Designing a minibinder for a Cryptosporidium PITH domain protein

The surface that this binder covers is a patchwork of loops, helix and strand on a PITH domain-containing protein from Cryptosporidium. It is rich in aspartate and glutamate, with histidines and a leucine among them.

The target sequence, which may be one domain of the full protein: MKNHTSIIDYIQRKSVECLNENSKFPISNALFQSNLETYCSSLDDHELFIRFYFTQPMRLSSISFRLSEEDVKQGYGPKLVKLFVNCEPYSLHDAESEDSTQEIKISKSQLITGEPIELRFVKFQNVSFLQIYVSENHGAEQTRIGRINIYGEQGNYVDITKWKAKDESEHA

The starting design, a helical minibinder of 78 residues: NSSSSSASKRRREKLMKLVERRRQRMQNKHKKIEDAKAAMAAAGGGEEGAEAQEKIERLEKRIEELQARSKYAREQMQ

Structure prediction before any mutation:
């Protein structure tokens, strides 16, 4: 609980993109709403490809996906998700074919409860750019995501301004 | 050498799996196009017919995208 601080507020909202989204059900429904009354939907098939910058480097500890129980039962939820950090923006082709920073499996029960899925600590220490690719869903013709949450804290970024100011005062 | 040959085989297998998955996705979209055409014919036009036509056009564009991905993957296997 106290290790699960949401960092959604650190997302640069103007940087958010989602490839293959249905414009009637955009990714903002899943990132910036606090309830499951709506969702982000793919336009067709399983693919959703979400990406954004944080306002500062972040340490990511876990990620959660939620969807209404009815939509989970119908197979709309993501099942396999590839995460890419701090690399160039990918196309859908790249996301499908490239090795990811981490691939996570999401059970139907985790979608219903929103249980956070742990991320590999070493690989998520200073994330500035995150790409999230749904590579498989639970069987429906589209993918839906009701809520995404990302948990973490300020990364291992050292404030170079403070370090540099201290160093200069000692030498000056 | 044998380790280089093993890595090459695994990469080729991954590419073959991608091409096959894309082929199956294209087949599913062709089926959805046929279902949408049947729905359009049953509706006889109107709002339901217009929605079916839009779905067909989007599916056709997605098939073209998957064909392009598959062409690239096959070239890499050669």
């Amino acid at each position: 609980m106290k290790n699960h601080t949401s960092i959604i507020d650190y997302i640069q909202r103007k940087s958010v993109e989602c490839l293959n989204e249905n414009s009637k059900f955009p990714i903002s429904n899943a990132l910036f709403q606090s309830n499951l009354e709506t969702y982000c939907s793919s336009l067709d098939d399983h693919e959703l490809f979400i990406r954004f910058y944080f306002t500062q480097p972040m340490r990511l500890s876990s990620i959660s996906f939620r969807l209404s129980e009815e939509d989970v039962k119908q197979g709309y939820g993501p099942k396999l998700v590839k995460l890419f950090v701090n690399c160039e923006p990918y196309s859908l082709h790249d996301a499908e074919s490239e090795d990811s920073t981490q691939e996570i499996k999401i059970s139907k029960s985790q979608l219903i409860t929103g249980e956070p899925i742990e991320l590999r600590f070493v690989k998520f220490q200073n994330v500035s750019f995150l790409q999230i690719y749904v590579s498989e869903n639970h069987g429906a013709e589209q993918t839906r995501i009701g809520r995404i949450n990302i948990y973490g804290e300020q990364g291992n970024y050292v404030d170079i301004t403070k370090w540099k100011a201290k160093d200069e005062s000692e030498h000056a | 050498n044998s380790s280089s040959s093993s890595a090459s085989k695994r990469r080729r297998e991954k590419l073959m799996k991608l091409v096959e998955r894309r082929r199956q996705r294209m087949q599913n979209k062709h089926k959805k196009i046929e279902d949408a055409k049947a729905a359009m014919a049953a509706a006889g036009g109107g709002e339901e017919g217009a929605e079916a036509q839009e779905k067909i056009e989007r599916l056709e564009k997605r098939i073209e995208e998957l064909q392009a991905r598959s062409k690239y993957a096959r070239e890499q296997m050669q």

On the target, loops supply Asn20, Asp44, Asp45, His46, Glu47, Asp99 and Glu141. Leu92, His93, Glu96 and Ser97 are helical, while Tyr133 and Ser135 lie in strands. All structures and binding effects here are computed, and none has been tested in the lab.

Each mutant is made from the working design, the best so far, and compared with it. At first that is the starting design, which cannot be placed reliably on the target, so what its residues touch is unknown.

1. What does leucine in place of Arg22, on the binder's first helix, do? Result: Computed binding stays about the same, and the swap is not kept. Leu22 just grazes the target's Glu96. A positive charge at this position apparently adds little to the starting design.

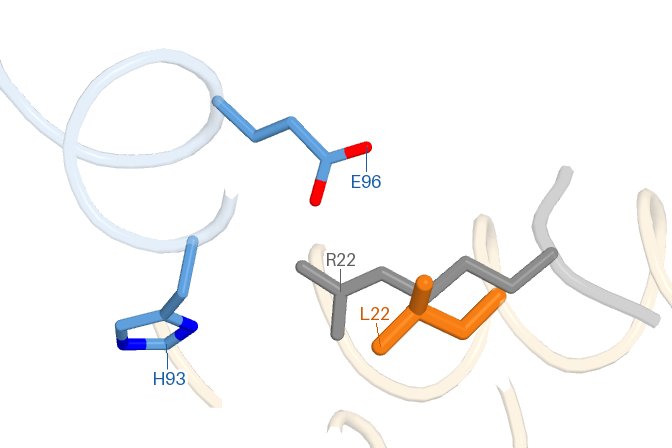
Leucine in place of Arg22 near the target's His93 and Glu96, with the old side chain gray, the new one orange and target residues blue. Each close-up shows one of several predicted models, with close polar atoms joined by dashes; the text counts only contacts that most of the models share.

2. What about valine in place of Arg21 together with glutamate in place of Arg25, both on the first helix? Result: The mutant performs about as well in silico, and the working design stands. Val21 makes no lasting contact, while Glu25 rests against the target's His46 and hydrogen bonds to it. That bond may offset the cost of bringing an acid to an acidic surface.

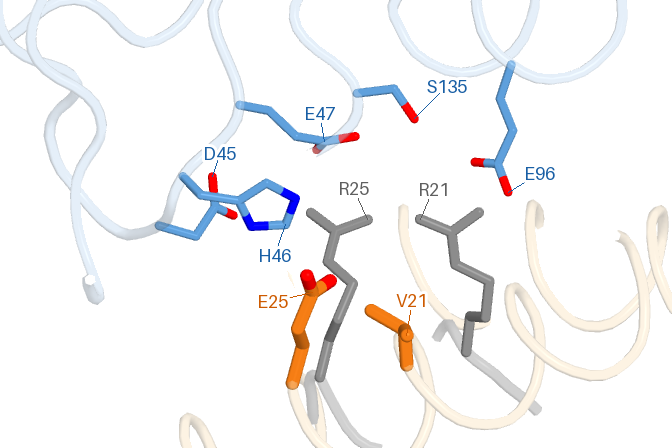
Valine in place of Arg21 and glutamate in place of Arg25, with the target's Asp45, His46, Glu47, Glu96 and Ser135.

3. How does the binder fare with arginine in place of Lys14 on the first helix and histidine in place of Arg62 on the second? Result: It is predicted to bind more weakly, so both swaps are dropped. No reliable placement emerges. Position 14 keeps its charge while position 62 largely loses it, which may matter, but the two effects cannot be separated.

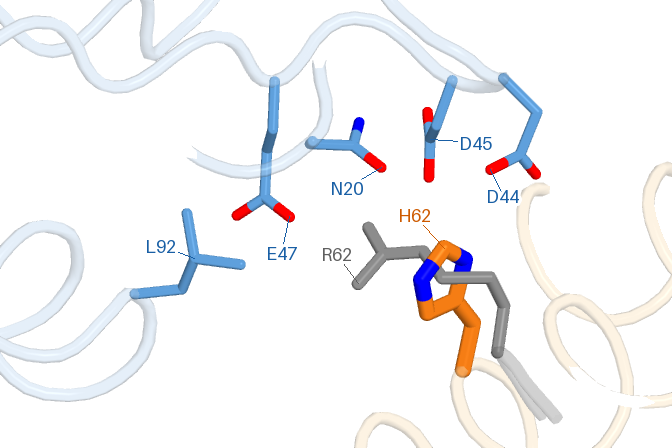
Histidine in place of Arg62, with the target's Asn20, Asp44, Asp45, Glu47 and Leu92.

4. What follows from arginine in place of Lys55 and valine in place of Glu65, both on the second helix? Result: Computed binding goes down, and neither is kept. The binder's position stays uncertain, leaving no contacts to explain the loss. Valine's branched side chain is a poor fit for helices, which could contribute.

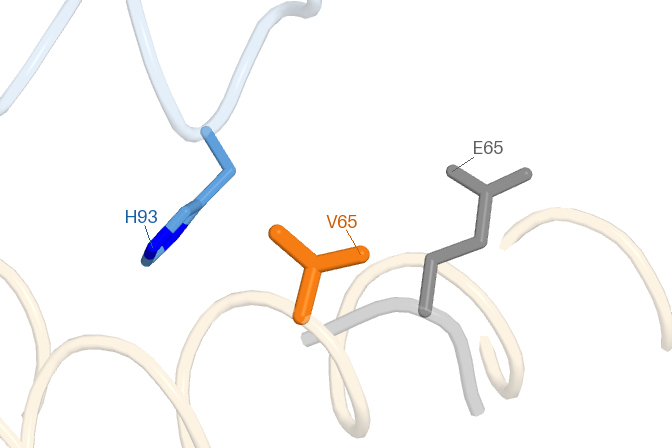
Valine in place of Glu65, with the target's His93.

5. What happens with tyrosine in place of Lys29 on the first helix and tryptophan in place of Arg58 on the second? Result: This mutant underperforms in silico and is set aside. It has no well-defined binding mode. Trading positive side chains for aromatic rings plausibly reduces attraction to the acidic surface, though either swap could be responsible.

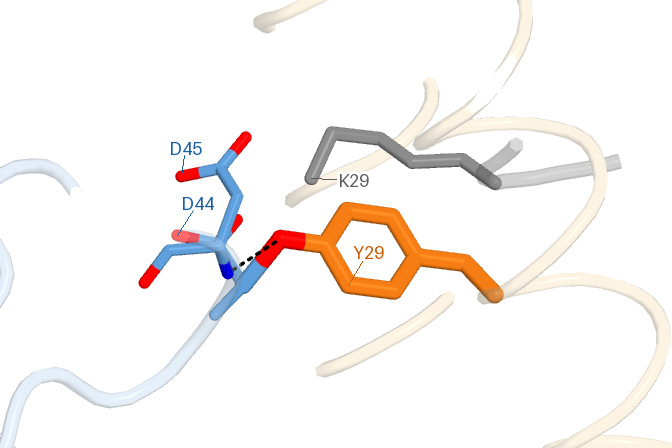
Tyrosine in place of Lys29, with the target's Asp44 and Asp45.

6. What is the effect of histidine in place of the first helix's Arg25, on its own? Result: The swap is predicted to destabilize the complex, and arginine stays. There are no dependable contacts to inspect. Lost positive charge is at best a partial explanation, since glutamate here, alongside Val21, makes little difference.

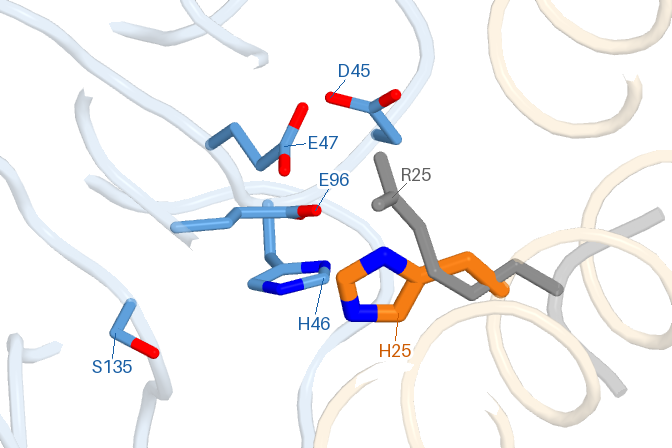
Histidine in place of Arg25, with the target's Asp45, His46, Glu47, Glu96 and Ser135.

7. How does aspartate in place of Arg22, on the first helix, compare? Result: The modelled interface deteriorates, and the swap is discarded. The docking remains unresolved. Because neutral leucine is tolerated here, the likelier problem is aspartate itself, which may repel the target's acids or weaken the helix.

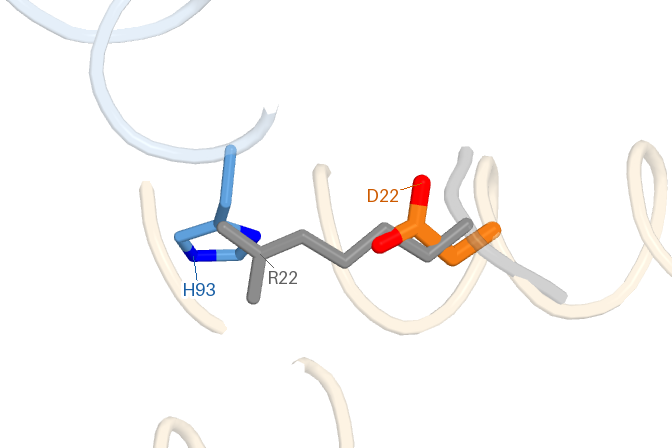
Aspartate in place of Arg22 near the target's His93, with the old binder overlaid on the new pose.

8. What if asparagine goes in place of both Arg25 and Arg62, one on each helix? Result: Weaker binding is predicted, and both arginines remain. The mutant finds no settled position. Asparagine is short, neutral and a poor helix former, so reach, charge or helix stability could be at fault at either site.

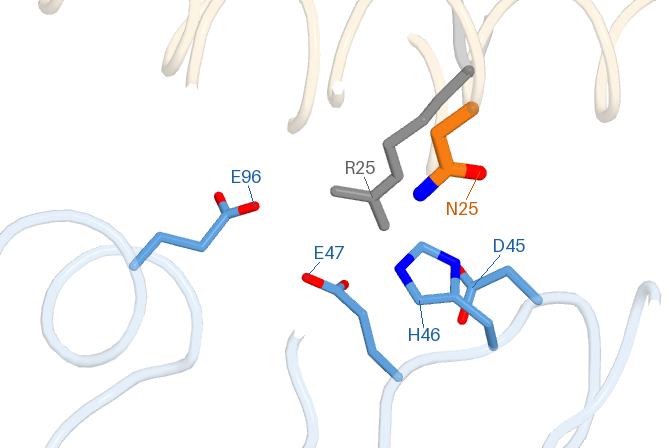
Asparagine in place of Arg25, with the target's Asp45, His46, Glu47 and Glu96.

9. And tyrosine in place of both Arg62 and Arg69, along the second helix? Result: The pair underperforms the working design in silico and is not carried forward. Contacts are again uncertain. Bulky neutral rings may suit this acidic patch less well than flexible, charged side chains do.

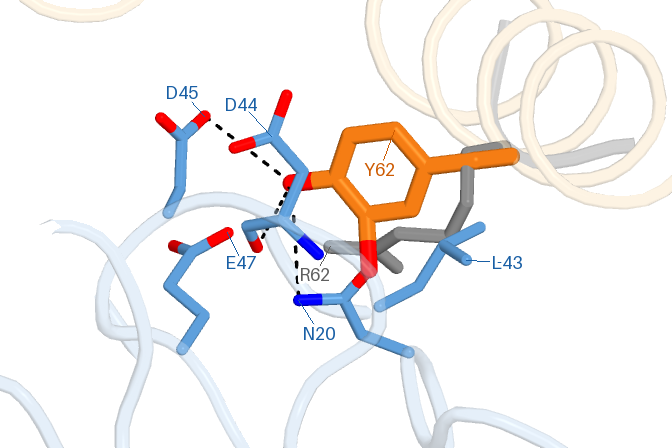
Tyrosine in place of Arg62, with the target's Asn20, Leu43, Asp44, Asp45 and Glu47 and the old binder overlaid on the new pose.

10. What comes of glutamine in place of Ala39, toward the end of the first helix? Result: Predicted binding is essentially unchanged, so alanine stays. Gln39 has no consistent partner on the target, which suggests that it lies outside the interface.

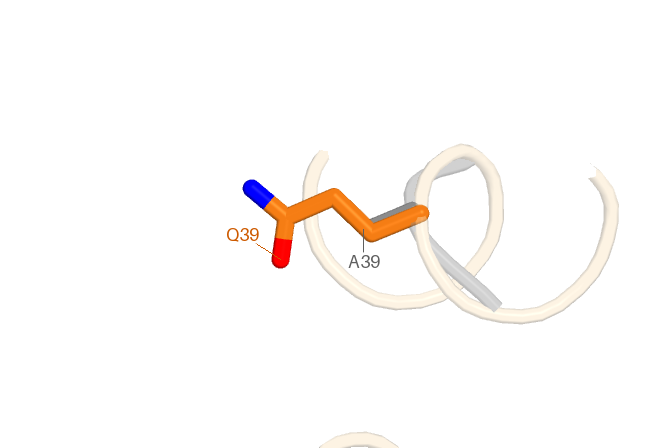
Glutamine in place of Ala39, with the old binder overlaid on the new pose and no target residue close enough to draw.

11. What does phenylalanine in place of the second helix's Arg69 do alone? Result: Computed binding goes down, and the working design keeps its arginine. The mutant cannot be placed with confidence. Phenylalanine has neither charge nor hydrogen-bonding groups, and this position may need some polarity.

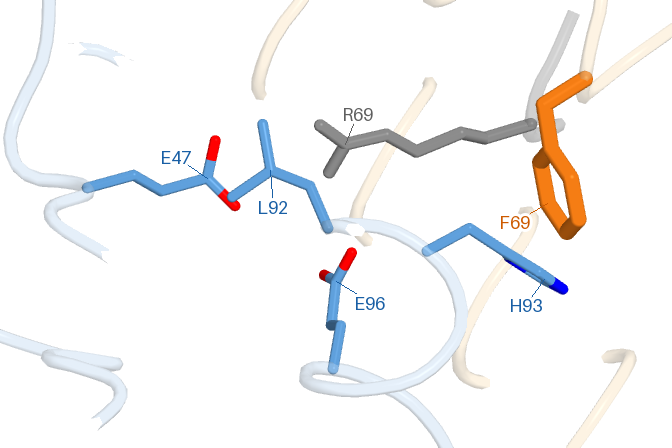
Phenylalanine in place of Arg69, with the target's Glu47, Leu92, His93 and Glu96.

12. How about histidine in place of that same Arg69? Result: The mutant is roughly level with the working design in silico and is not adopted. Its placement is also unclear. Unlike phenylalanine, histidine can form hydrogen bonds, which may be why this smaller ring is tolerated.

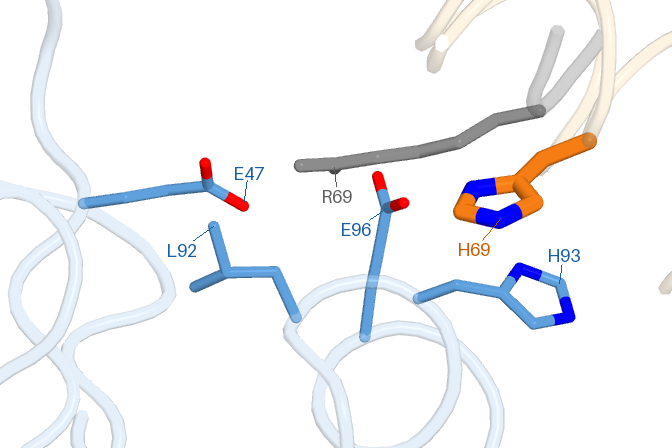
Histidine in place of Arg69, with the target's Glu47, Leu92, His93 and Glu96.

13. What happens with lysine in place of Tyr72, near the end of the second helix? Result: The mutant is predicted to bind far more tightly and becomes the working design. The binder now takes a defined position, with Lys72 lying against the target's His93. Lysine's flexible chain may fit there better than a bulky ring, and its charge may add general attraction to the acidic surface, although it forms no salt bridge in the model.

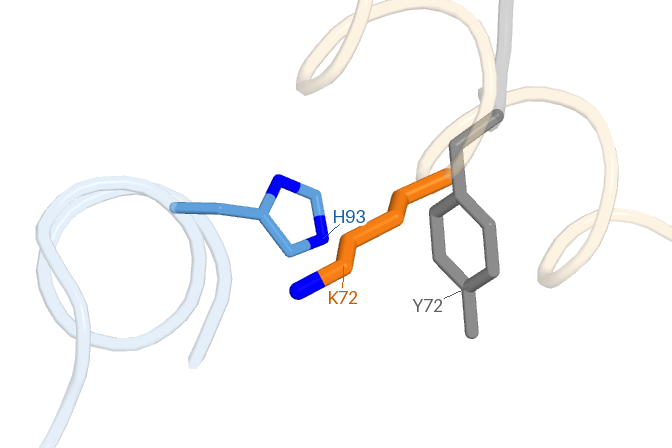
Lysine in place of Tyr72, with the target's His93.

14. With Lys72 carried forward, what do tyrosine in place of Arg11 and asparagine in place of Arg69 do? In the working design, Arg11 on the first helix forms a salt bridge with the target's Glu98. Arg69 on the second pairs with the target's Glu47 and Glu96 and leans on Leu92 and His93. Result: The modelled interface deteriorates sharply, and both swaps are rejected. The binder loses its defined position. Neither replacement can form a salt bridge, and asparagine is probably too short to reproduce Arg69's packing, but each swap's share of the loss is unknown.

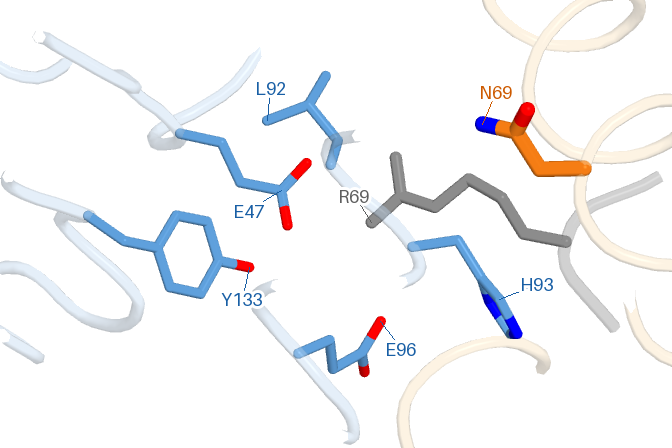
Asparagine in place of Arg69, with the target's Glu47, Leu92, His93, Glu96 and Tyr133.

15. What about histidine in place of Arg22 and aspartate in place of His30, both on the first helix? Arg22 hydrogen bonds to the target's His93 and forms a salt bridge with Glu96, while the binder's His30 has no stable target contact. Result: Computed binding goes up by a large margin, and this becomes the working design. His22 hydrogen bonds to Glu96, and Asp30 makes no lasting contact. These contacts do not explain the gain. A compact histidine might fit better, or Asp30 might ease repulsion within a very basic helix, but neither swap is tested alone.

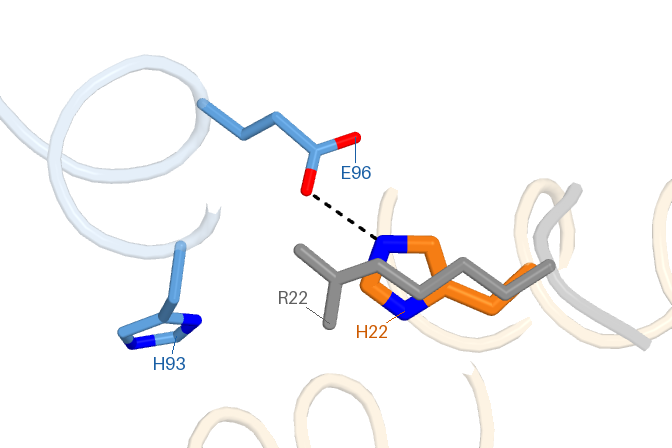
Histidine in place of Arg22, with the target's His93 and Glu96.

The best design overall is mutant 15, which carries His22, Asp30 and Lys72 and is predicted to bind far more tightly than the start, with a confidently modelled interface.

Its sequence: NSSSSSASKRRREKLMKLVERHRQRMQNKDKKIEDAKAAMAAAGGGEEGAEAQEKIERLEKRIEELQARSKKAREQMQ

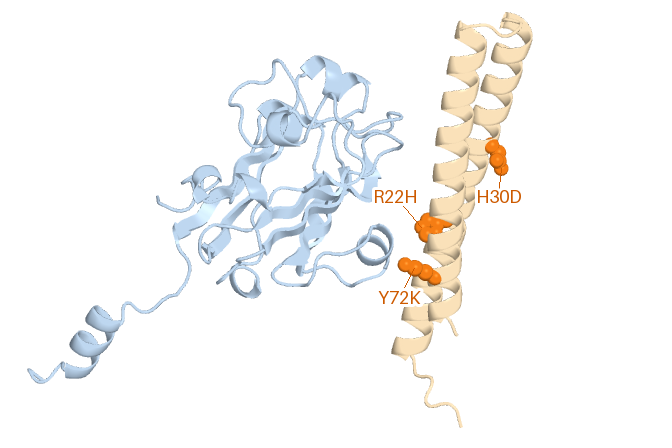
The whole final complex, with the target pale blue, the binder pale orange and the swapped side chains His22, Asp30 and Lys72 as orange spheres.

For this target, the predictions favor long, positive side chains facing its acids. On the binder's first helix, Lys14 pairs with the target's Asp99, Lys29 with Asp44 and Asp45, and Lys32 with Glu141. Arg25 bridges to Asp45, Glu47 and Glu96 while resting on His46. On the second helix, Arg62 pairs with the target's Asp44 and Glu47, and Arg69 with Glu47 and Glu96.

Around the target's helical residues, fit and hydrogen bonding also seem to count. The binder's Arg69, Lys72 and Gln76 gather against His93, with Gln76 adding a hydrogen bond, while Leu18 and His22 meet the target's Glu96. Lysine in place of Tyr72 is the one gain traceable to a single swap, and position 22 does not appear to need a positive charge.

The predictions argue against aspartate at binder position 22, histidine at 25, phenylalanine at 69 and tyrosine at 72. Less directly, they favor keeping Arg62, since every paired swap that replaces it lowers computed binding.